User: The target is folylpolyglutamate synthase/dihydropteroate synthase from Pseudomonadota.

Target sequence: MAPKNNPLKLNPLQLRTLTILQGLASIPGTAVQEPNGEITIVQFPQPHGDHFHLGNAVVATKDTTGLFNEAVWNALARKGLARTDWPHRITLTIDGLQYNTGLAGEIFHASGH

Starting nanobody, numbered sequentially rather than by an antibody scheme: EVQLVESGGGLVQPGGSLRLSCAASGFTFSEYVMSWVRQAPGKGLEWIGRIYFFGNAYYNPSLKSLVTISRDNSKNTLYLQMNSLRAEDTATYYCARVRPNNGRKKYIGLEGIDYWGQGTTVTVSS

This is the structural model for those sequences.
Amino acid sequence: MAPKNNPLKLNPLQLRTLTILQGLASIPGTAVQEPNGEITIVQFPQPHGDHFHLGNAVVATKDTTGLFNEAVWNALARKGLARTDWPHRITLTIDGLQYNTGLAGEIFHASGH
Amino acid sequence: EVQLVESGGGLVQPGGSLRLSCAASGFTFSEYVMSWVRQAPGKGLEWIGRIYFFGNAYYNPSLKSLVTISRDNSKNTLYLQMNSLRAEDTATYYCARVRPNNGRKKYIGLEGIDYWGQGTTVTVSS
Repeated sequence: MAPKNNPLKLNPLQLRTLTILQGLASIPGTAVQEPNGEITIVQFPQPHGDHFHLGNAVVATKDTTGLFNEAVWNALARKGLARTDWPHRITLTIDGLQYNTGLAGEIFHASGH
Repeated sequence: EVQLVESGGGLVQPGGSLRLSCAASGFTFSEYVMSWVRQAPGKGLEWIGRIYFFGNAYYNPSLKSLVTISRDNSKNTLYLQMNSLRAEDTATYYCARVRPNNGRKKYIGLEGIDYWGQGTTVTVSS
């Protein structure tokens, strides 16, 4: 479902990528919390066929293409949602952590419970 | 109508533990940053922390070792676990919703709270 309020005008790829980064920020071992409350993603998932596992959730590989796209990282940084060290790590700012994309239910699926 | 209803407060001895719950209704809970705030008798509001959409939380540094915030989006419920309680932890504890910050303002601490629960009172006394 598209977000109801997108004042920074993120395009669909940027919205999906930000949503996935927000999920990665909550997974132990993939992220480090900085003293100022920002969260740095330091480890990115490896694909298993057509999906990735993110904790108890599954993400389709097709939704993850922005994670490996330098232009997407740069767009998030220009919009104040991230700070980047391509290709090694990306830090979600407070704005990036709390930007409501509306896409979590479309991107994260429960794993084979 | 947005509603936030806290529960789980009461009397507890020093050193004890308590888990507070906040039942949310009237909005899509999983789409909101949520917060806990407390107010000791005769004092101002003290921000405890906030929890983002996927369950990572950021705490007031002075309280970080004493509390854990969690959420269960499938049950529309926010939790506050408190351990090793002391008399100074006596307060009314509020569940709070943070309005979406999809724009130009950073919401830090108490900023951006648009709905509050009525609070649940915790008394720590021997």

Reply: All structures and binding outcomes discussed here are computed predictions, not measurements.

User: Is Tyr107Leu in the binder deleterious to binding of the target?

Reply: No, it is predicted to be advantageous. Tyr107, in CDR3, only grazes target Ile94 and Gln98, whereas Leu107 makes a backbone hydrogen bond to Gln98. Elsewhere, binder Tyr58 gains a hydrogen bond to the backbone of target Pro35, binder Asn101 gains one to Gln98, and binder Lys106 meets Ile94. The smaller side chain may let the loop settle against this target helix. This mutant becomes the parent, the design on which further substitutions are made.

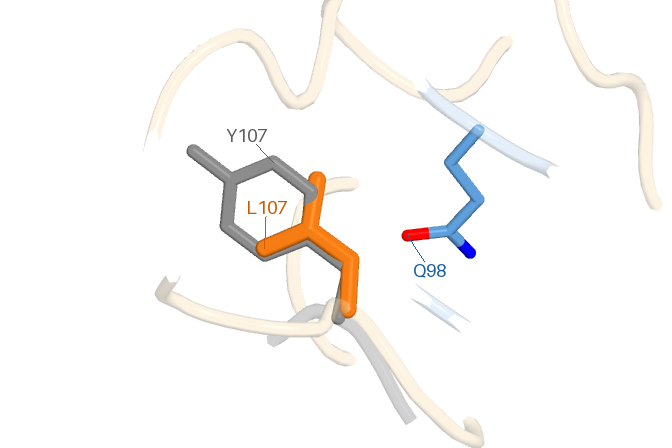
Tyr107Leu beside target Gln98, with the old side chain in gray, the new one in orange and the target in blue. The close-ups each come from a single predicted structure, whose polar contacts are dashed; the text counts only contacts that most of the models share.

User: Is binding lower or higher after Tyr52Phe/Asn101Tyr?

Reply: Higher, by prediction. In CDR2, Phe52 keeps the tyrosine's contacts with target Leu97 and Gln98 and adds Ile94, a largely nonpolar setting that plausibly suits a ring without a hydroxyl. In CDR3, Tyr101 keeps the hydrogen bond to target Asp95, gives up the one to Gln98, and lies against Asp95, Gln98 and Tyr99. Binder Leu107 loses its backbone hydrogen bond. Broader packing may outweigh these losses, though neither substitution can take the credit alone. Both are carried forward.

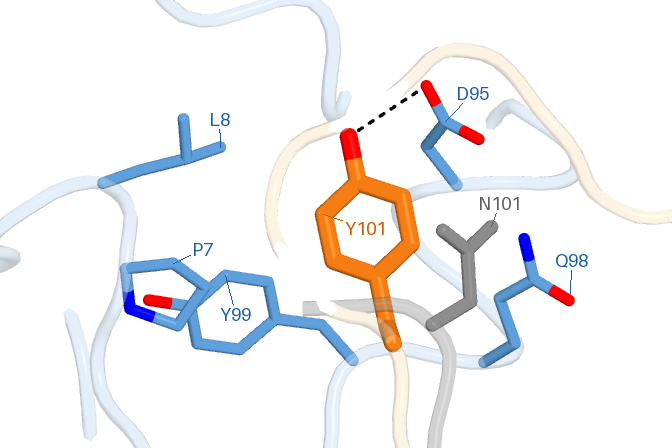
Asn101Tyr with target Pro7, Leu8, Asp95, Gln98 and Tyr99.

User: How would you tag the Phe54His mutant: better, worse or tie?

Reply: Worse in predicted binding. Both rings at this CDR2 position touch target Gln22, Gly23 and Phe108, and binder Arg50 even gains a hydrogen bond to target Gln98, so the contacts do not explain the drop. The smaller, more polar histidine may be a poorer partner for Phe108. The parent keeps Phe54.

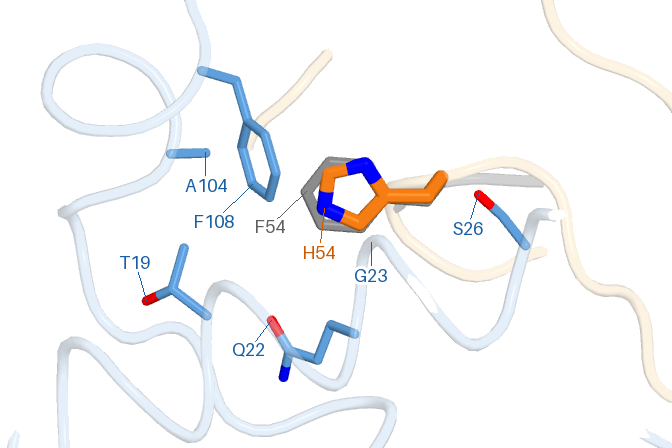
Phe54His with nearby target residues, including Gln22, Gly23 and Phe108.

User: Does Glu31His/Lys105Tyr render the binder less effective?

Reply: Yes, it is predicted to be far less effective. In the parent, Glu31 of CDR1 makes a backbone hydrogen bond to target Asn100, while Lys105 of CDR3 has no consistent partner. The mutant cannot be placed reliably on the target, so its contacts are unknown and either substitution could be responsible. Neither is kept.

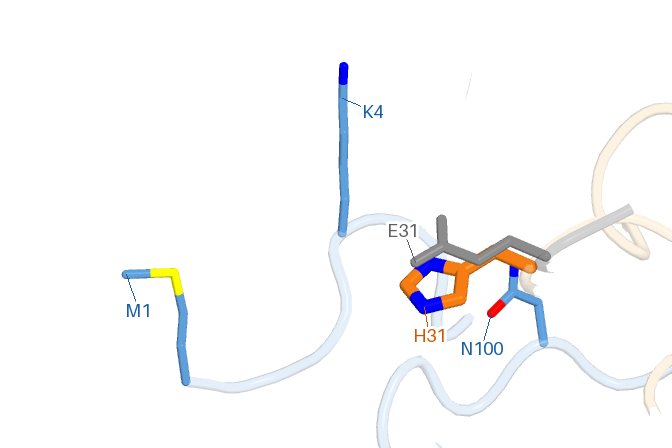
Glu31His with target Met1, Lys4 and Asn100.

User: Is Phe53Arg/Asn56Gln an upgrade over the parent?

Reply: No, it is a large predicted downgrade. In the parent's CDR2, Phe53 rests on target Gln98, Tyr99 and Asn100, while Asn56 hydrogen-bonds to the backbone of target Ala25 and touches Ser26 and Ile39. No dependable binding arrangement emerges for the mutant. Trading a ring for a flexible, charged chain could spoil the packing, and lengthening the amide could misplace its hydrogen bond, but the effects cannot be separated.

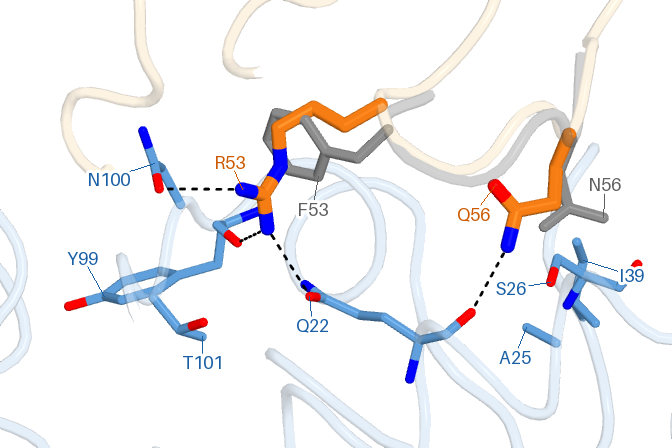
Phe53Arg/Asn56Gln with target residues including Ala25, Ser26, Ile39, Tyr99 and Asn100.

User: Does Ala57Leu leave affinity intact?

Reply: No, predicted affinity drops. This CDR2 residue makes a backbone hydrogen bond to Gln33, on a target strand, whether it is alanine or leucine. The extra bulk gains no contact, and the contacts offer no clear reason for the loss. Ala57 stays.

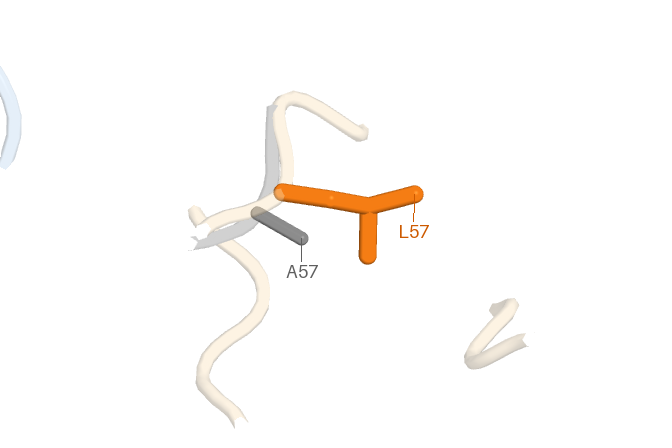
Ala57Leu, with no target residue near enough to be drawn.

User: Is Phe54Ile/Tyr58Ile deleterious?

Reply: Yes, the prediction is that it is strongly deleterious. Ile54 still meets target Gln22, Gly23 and Phe108, while position 58, also in CDR2, shifts from target Asn36 and Gly37 to Gln33 and Gly37. Hydrogen bonds vanish from binder Glu31, Ala57 and Tyr101 to target Asn100, Gln33 and Asp95, respectively. Such scattered losses suggest that replacing both flat rings with branched side chains disturbs how the whole binder sits.

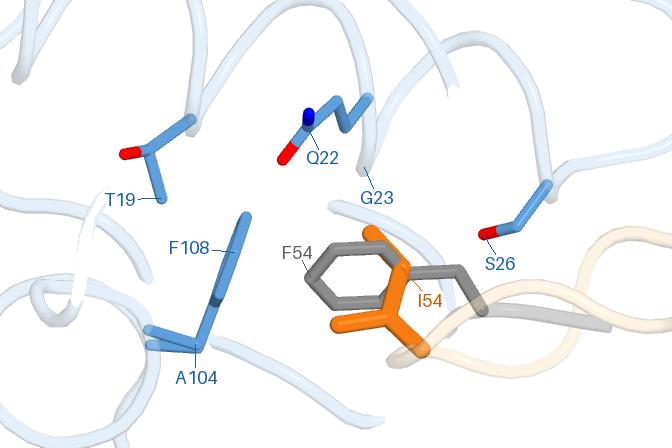
Phe54Ile with target residues including Gln22, Gly23 and Phe108.

User: Is binding lower or higher after Phe54Thr/Tyr101His?

Reply: Much lower, as computed. The parent's Phe54 lies against target Gln22, Gly23 and Phe108, and its Tyr101 against Asp95, Gln98 and Tyr99. The mutant's position on the target is too uncertain for new contacts to be described. Shrinking aromatic residues in both CDR2 and CDR3 may remove too much packing surface at once.

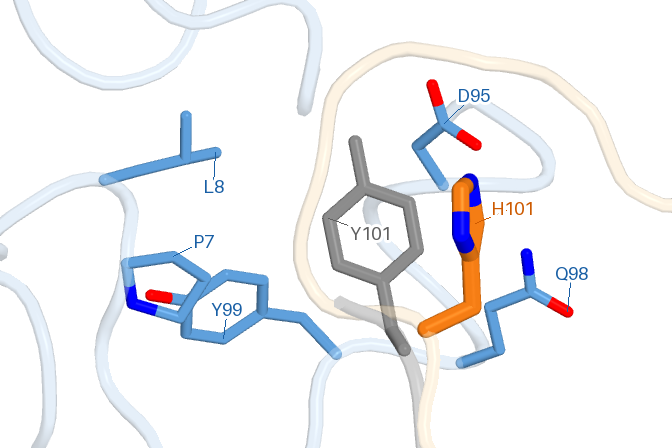
Tyr101His with target Pro7, Leu8, Asp95, Gln98 and Tyr99.

User: Is Phe53His better, worse or a tie?

Reply: Worse, according to the prediction. Phe53 sits against target Gln98, Tyr99 and Asn100, but His53 only brushes Leu97, Gln98 and Tyr99. A new hydrogen bond from binder Arg50 to Gln98 does not make up the difference. This spot, where a target helix gives way to a loop, seems to prefer the larger, less polar ring.

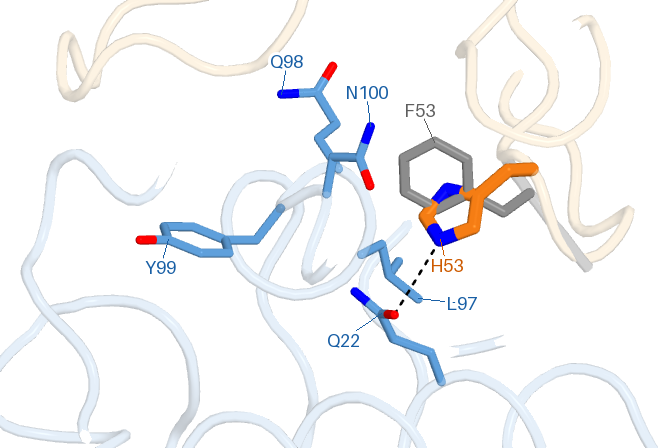
Phe53His with target Gln22, Leu97, Gln98, Tyr99 and Asn100.

User: Does Tyr58Pro make the binder less effective?

Reply: Yes, it is expected to bind less well. Tyr58 leans on the target loop at Asn36 and Gly37, whereas proline finds no lasting contact. Neighboring binder Ala57 also loses its backbone hydrogen bond to target Gln33. Proline removes the aromatic surface and restricts the backbone, and either effect could matter here.

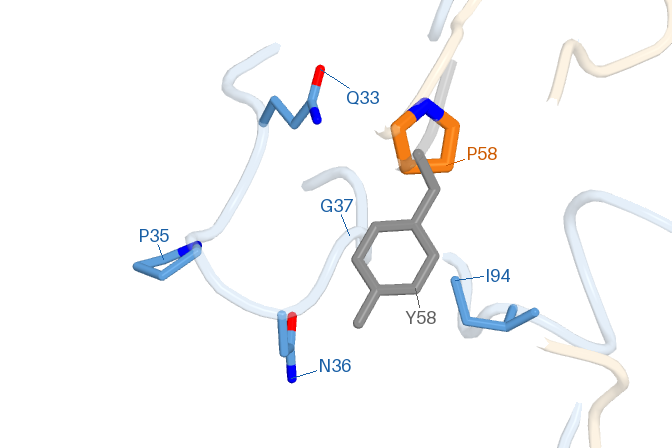
Tyr58Pro with target Gln33, Pro35, Asn36, Gly37 and Ile94.

User: Is Leu107Ser an upgrade over the parent?

Reply: No, it is a sideways move in predicted binding. Leu107 touches target Gln98, while serine has no steady partner. Binder Tyr101 also loses its packing against Gln98, and binder Arg50 gains a hydrogen bond to that residue. These changes may offset one another, or the leucine side chain may contribute little. The parent remains Tyr52Phe/Asn101Tyr/Tyr107Leu.

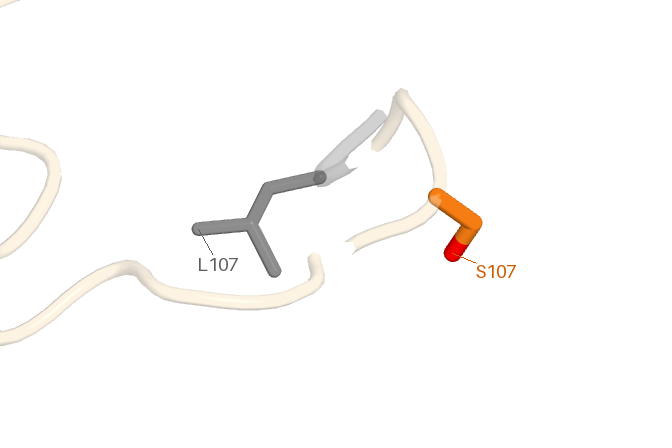
Leu107Ser, with the old binder laid onto the new pose and no target residue close enough to be drawn.

User: Does Tyr101Gln leave affinity intact?

Reply: No, computed affinity falls. Glutamine preserves the hydrogen bond to target Asp95 and the contact with Tyr99, but loses the ring's packing against Asp95 and Gln98. Binder Arg50 again gains its bond to Gln98. Since the Asp95 bond survives, the tyrosine's value probably lies at least partly in its broad surface.

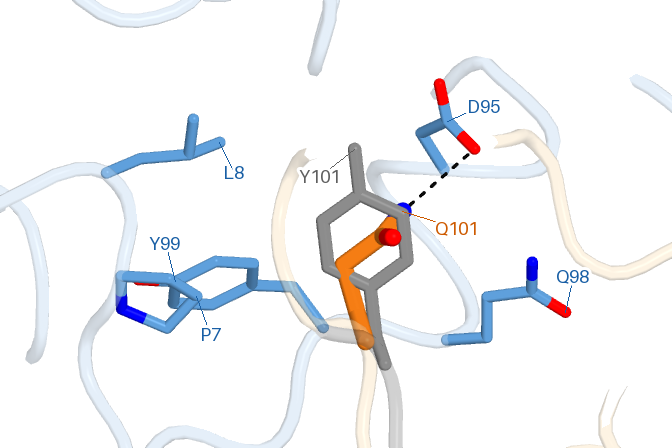
Tyr101Gln with target Pro7, Leu8, Asp95, Gln98 and Tyr99.

User: Is Leu107Met deleterious to binding?

Reply: No, it is modelled as advantageous. Leucine's packing against target Gln98 gives way to a backbone hydrogen bond from Met107. Binder Arg50 also bonds to Gln98, and binder Asn56 settles against target Ala25. Binder Tyr101 exchanges its Asp95 hydrogen bond and Gln98 packing for a backbone hydrogen bond to target Asn100. Flexible, unbranched methionine may allow CDR3 to seat better. The Arg50 bond is unlikely to be the whole explanation, since it also appears in poorer mutants. This becomes the parent.

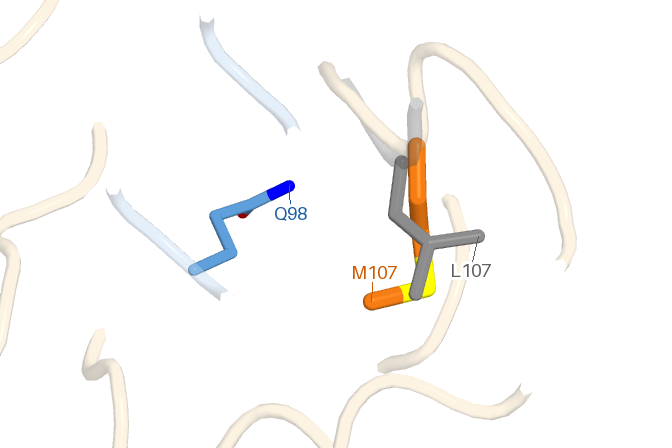
Leu107Met beside target Gln98.

User: Is binding lower or higher after Phe52Trp?

Reply: Far lower, by prediction. Phe52 fits against the target helix at Leu97 and Gln98, and with tryptophan there is no trustworthy model of the complex. The likely reading is that the double ring is too bulky for a space that accepts phenylalanine or tyrosine. Phe52 stays.

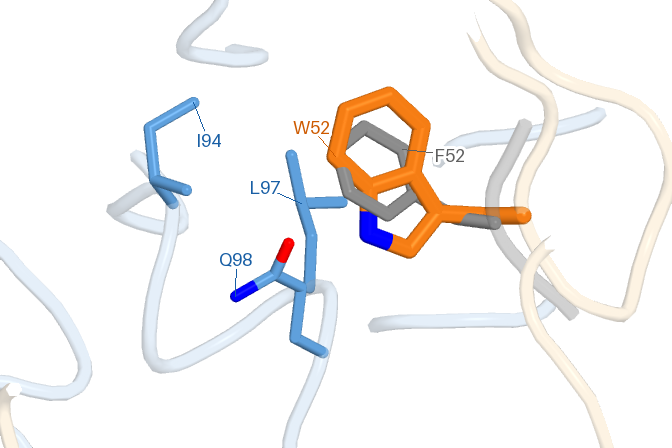
Phe52Trp with target Ile94, Leu97 and Gln98.

User: Which tag fits Val33Ile/Tyr101Phe: better, worse or tie?

Reply: Worse, by a wide predicted margin. In CDR1, binder Ile33 touches target Gln98 as valine does. Phe101 keeps target Leu8, Asp95 and Tyr99 but loses Pro7 and the backbone hydrogen bond to Asn100. Binder Asn56 lets go of target Ala25, and binder Lys106 loses its backbone hydrogen bond to Asp95. Both substitutions look conservative, yet the added bulk, the missing hydroxyl or both appear to shift the interface.

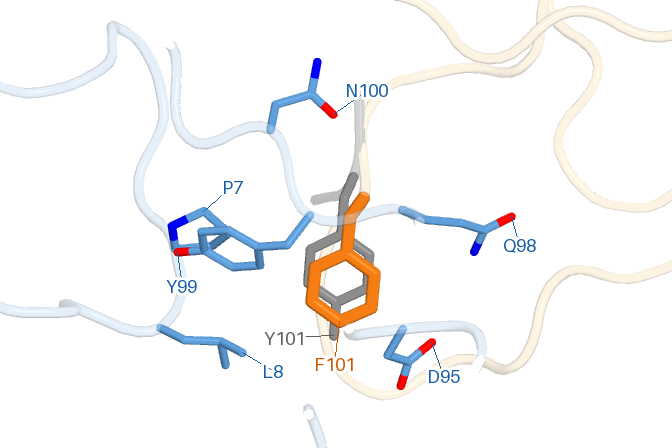
Tyr101Phe with target Pro7, Leu8, Asp95, Gln98, Tyr99 and Asn100.

User: Does Gly103Ser render the binder less effective?

Reply: Yes, its predicted binding is weaker. Gly103 in CDR3 just skims target Pro7, and serine skims Leu8 instead. The losses lie elsewhere: binder Asn56 no longer packs against target Ala25, and binder Lys106 loses its backbone hydrogen bond to target Asp95. Glycine may permit a loop shape that serine adopts less easily.

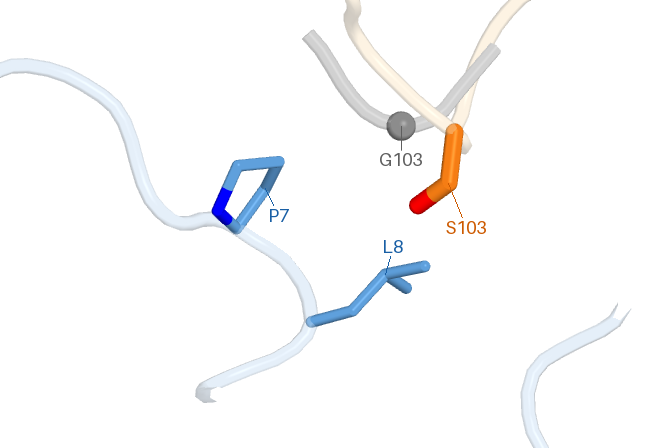
Gly103Ser with target Pro7 and Leu8.

User: Is Phe52Leu/Tyr101Asn an upgrade over the parent?

Reply: No, it is computed to be a steep downgrade. Leu52 retains the contacts with target Leu97 and Gln98. Asn101, however, only grazes Pro7, Asp95, Gln98 and Tyr99, losing the tyrosine's packing and its backbone hydrogen bond to Asn100. Binder Asn56 loses its packing with target Ala25, Ala57 its bond to Gln33, and Tyr58 its contact with Asn36. New links from binder Tyr58 to the backbone of target Gly37, and from binder Pro100 to target Asn100, do not compensate. The result fits a preference for a large side chain at 101, though Leu52 may share the blame.

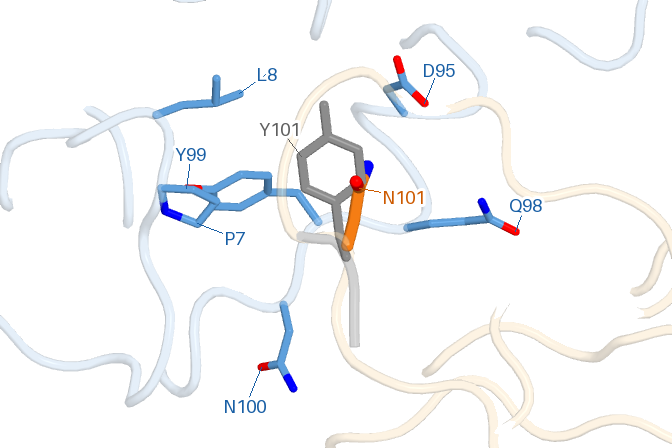
Tyr101Asn with target Pro7, Leu8, Asp95, Gln98, Tyr99 and Asn100.

User: Which design is best overall, and what does this target want from a binder?

Reply: The best is Tyr52Phe/Asn101Tyr/Tyr107Met, predicted to bind far better than the starting nanobody, with a confidently modelled interface.

Its sequence is: EVQLVESGGGLVQPGGSLRLSCAASGFTFSEYVMSWVRQAPGKGLEWIGRIFFFGNAYYNPSLKSLVTISRDNSKNTLYLQMNSLRAEDTATYYCARVRPYNGRKKMIGLEGIDYWGQGTTVTVSS

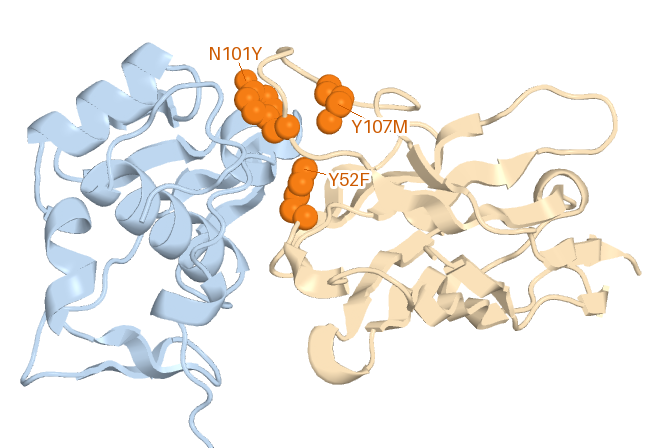
The whole final complex, with the target in pale blue, the binder in pale orange and the side chains that differ from the start as orange spheres.

The predictions favor aromatic side chains in CDR2 and CDR3. Binder Phe52 covers target Leu97 and Gln98, Phe53 covers Gln22 and Gln98 through Asn100, and Phe54 covers Gln22, Gly23, Ala104 and Phe108. Binder Tyr58 meets Asn36, Gly37 and Ile94, while Tyr101 spans Pro7, Leu8, Asp95 and Tyr99.

Around these rings, the predictions favor residues that preserve the hydrogen bonds. The backbones of binder Glu31 and Tyr101 bond to target Asn100, and those of Ala57, Lys106 and Met107 to target Gln33, Asp95 and Gln98, respectively. Binder Asn56 reaches the backbone of Ala25, and binder Val33 and Arg50 help surround Gln98. Methionine is the preferred residue among those tried at 107, with small alanine at 57 and glycine at 103.

They disfavor histidine at 53 or 54, tryptophan at 52, proline at 58 and glutamine at 101. Added bulk at 57 or 103 is also best avoided, even though those positions have little side-chain contact with the target.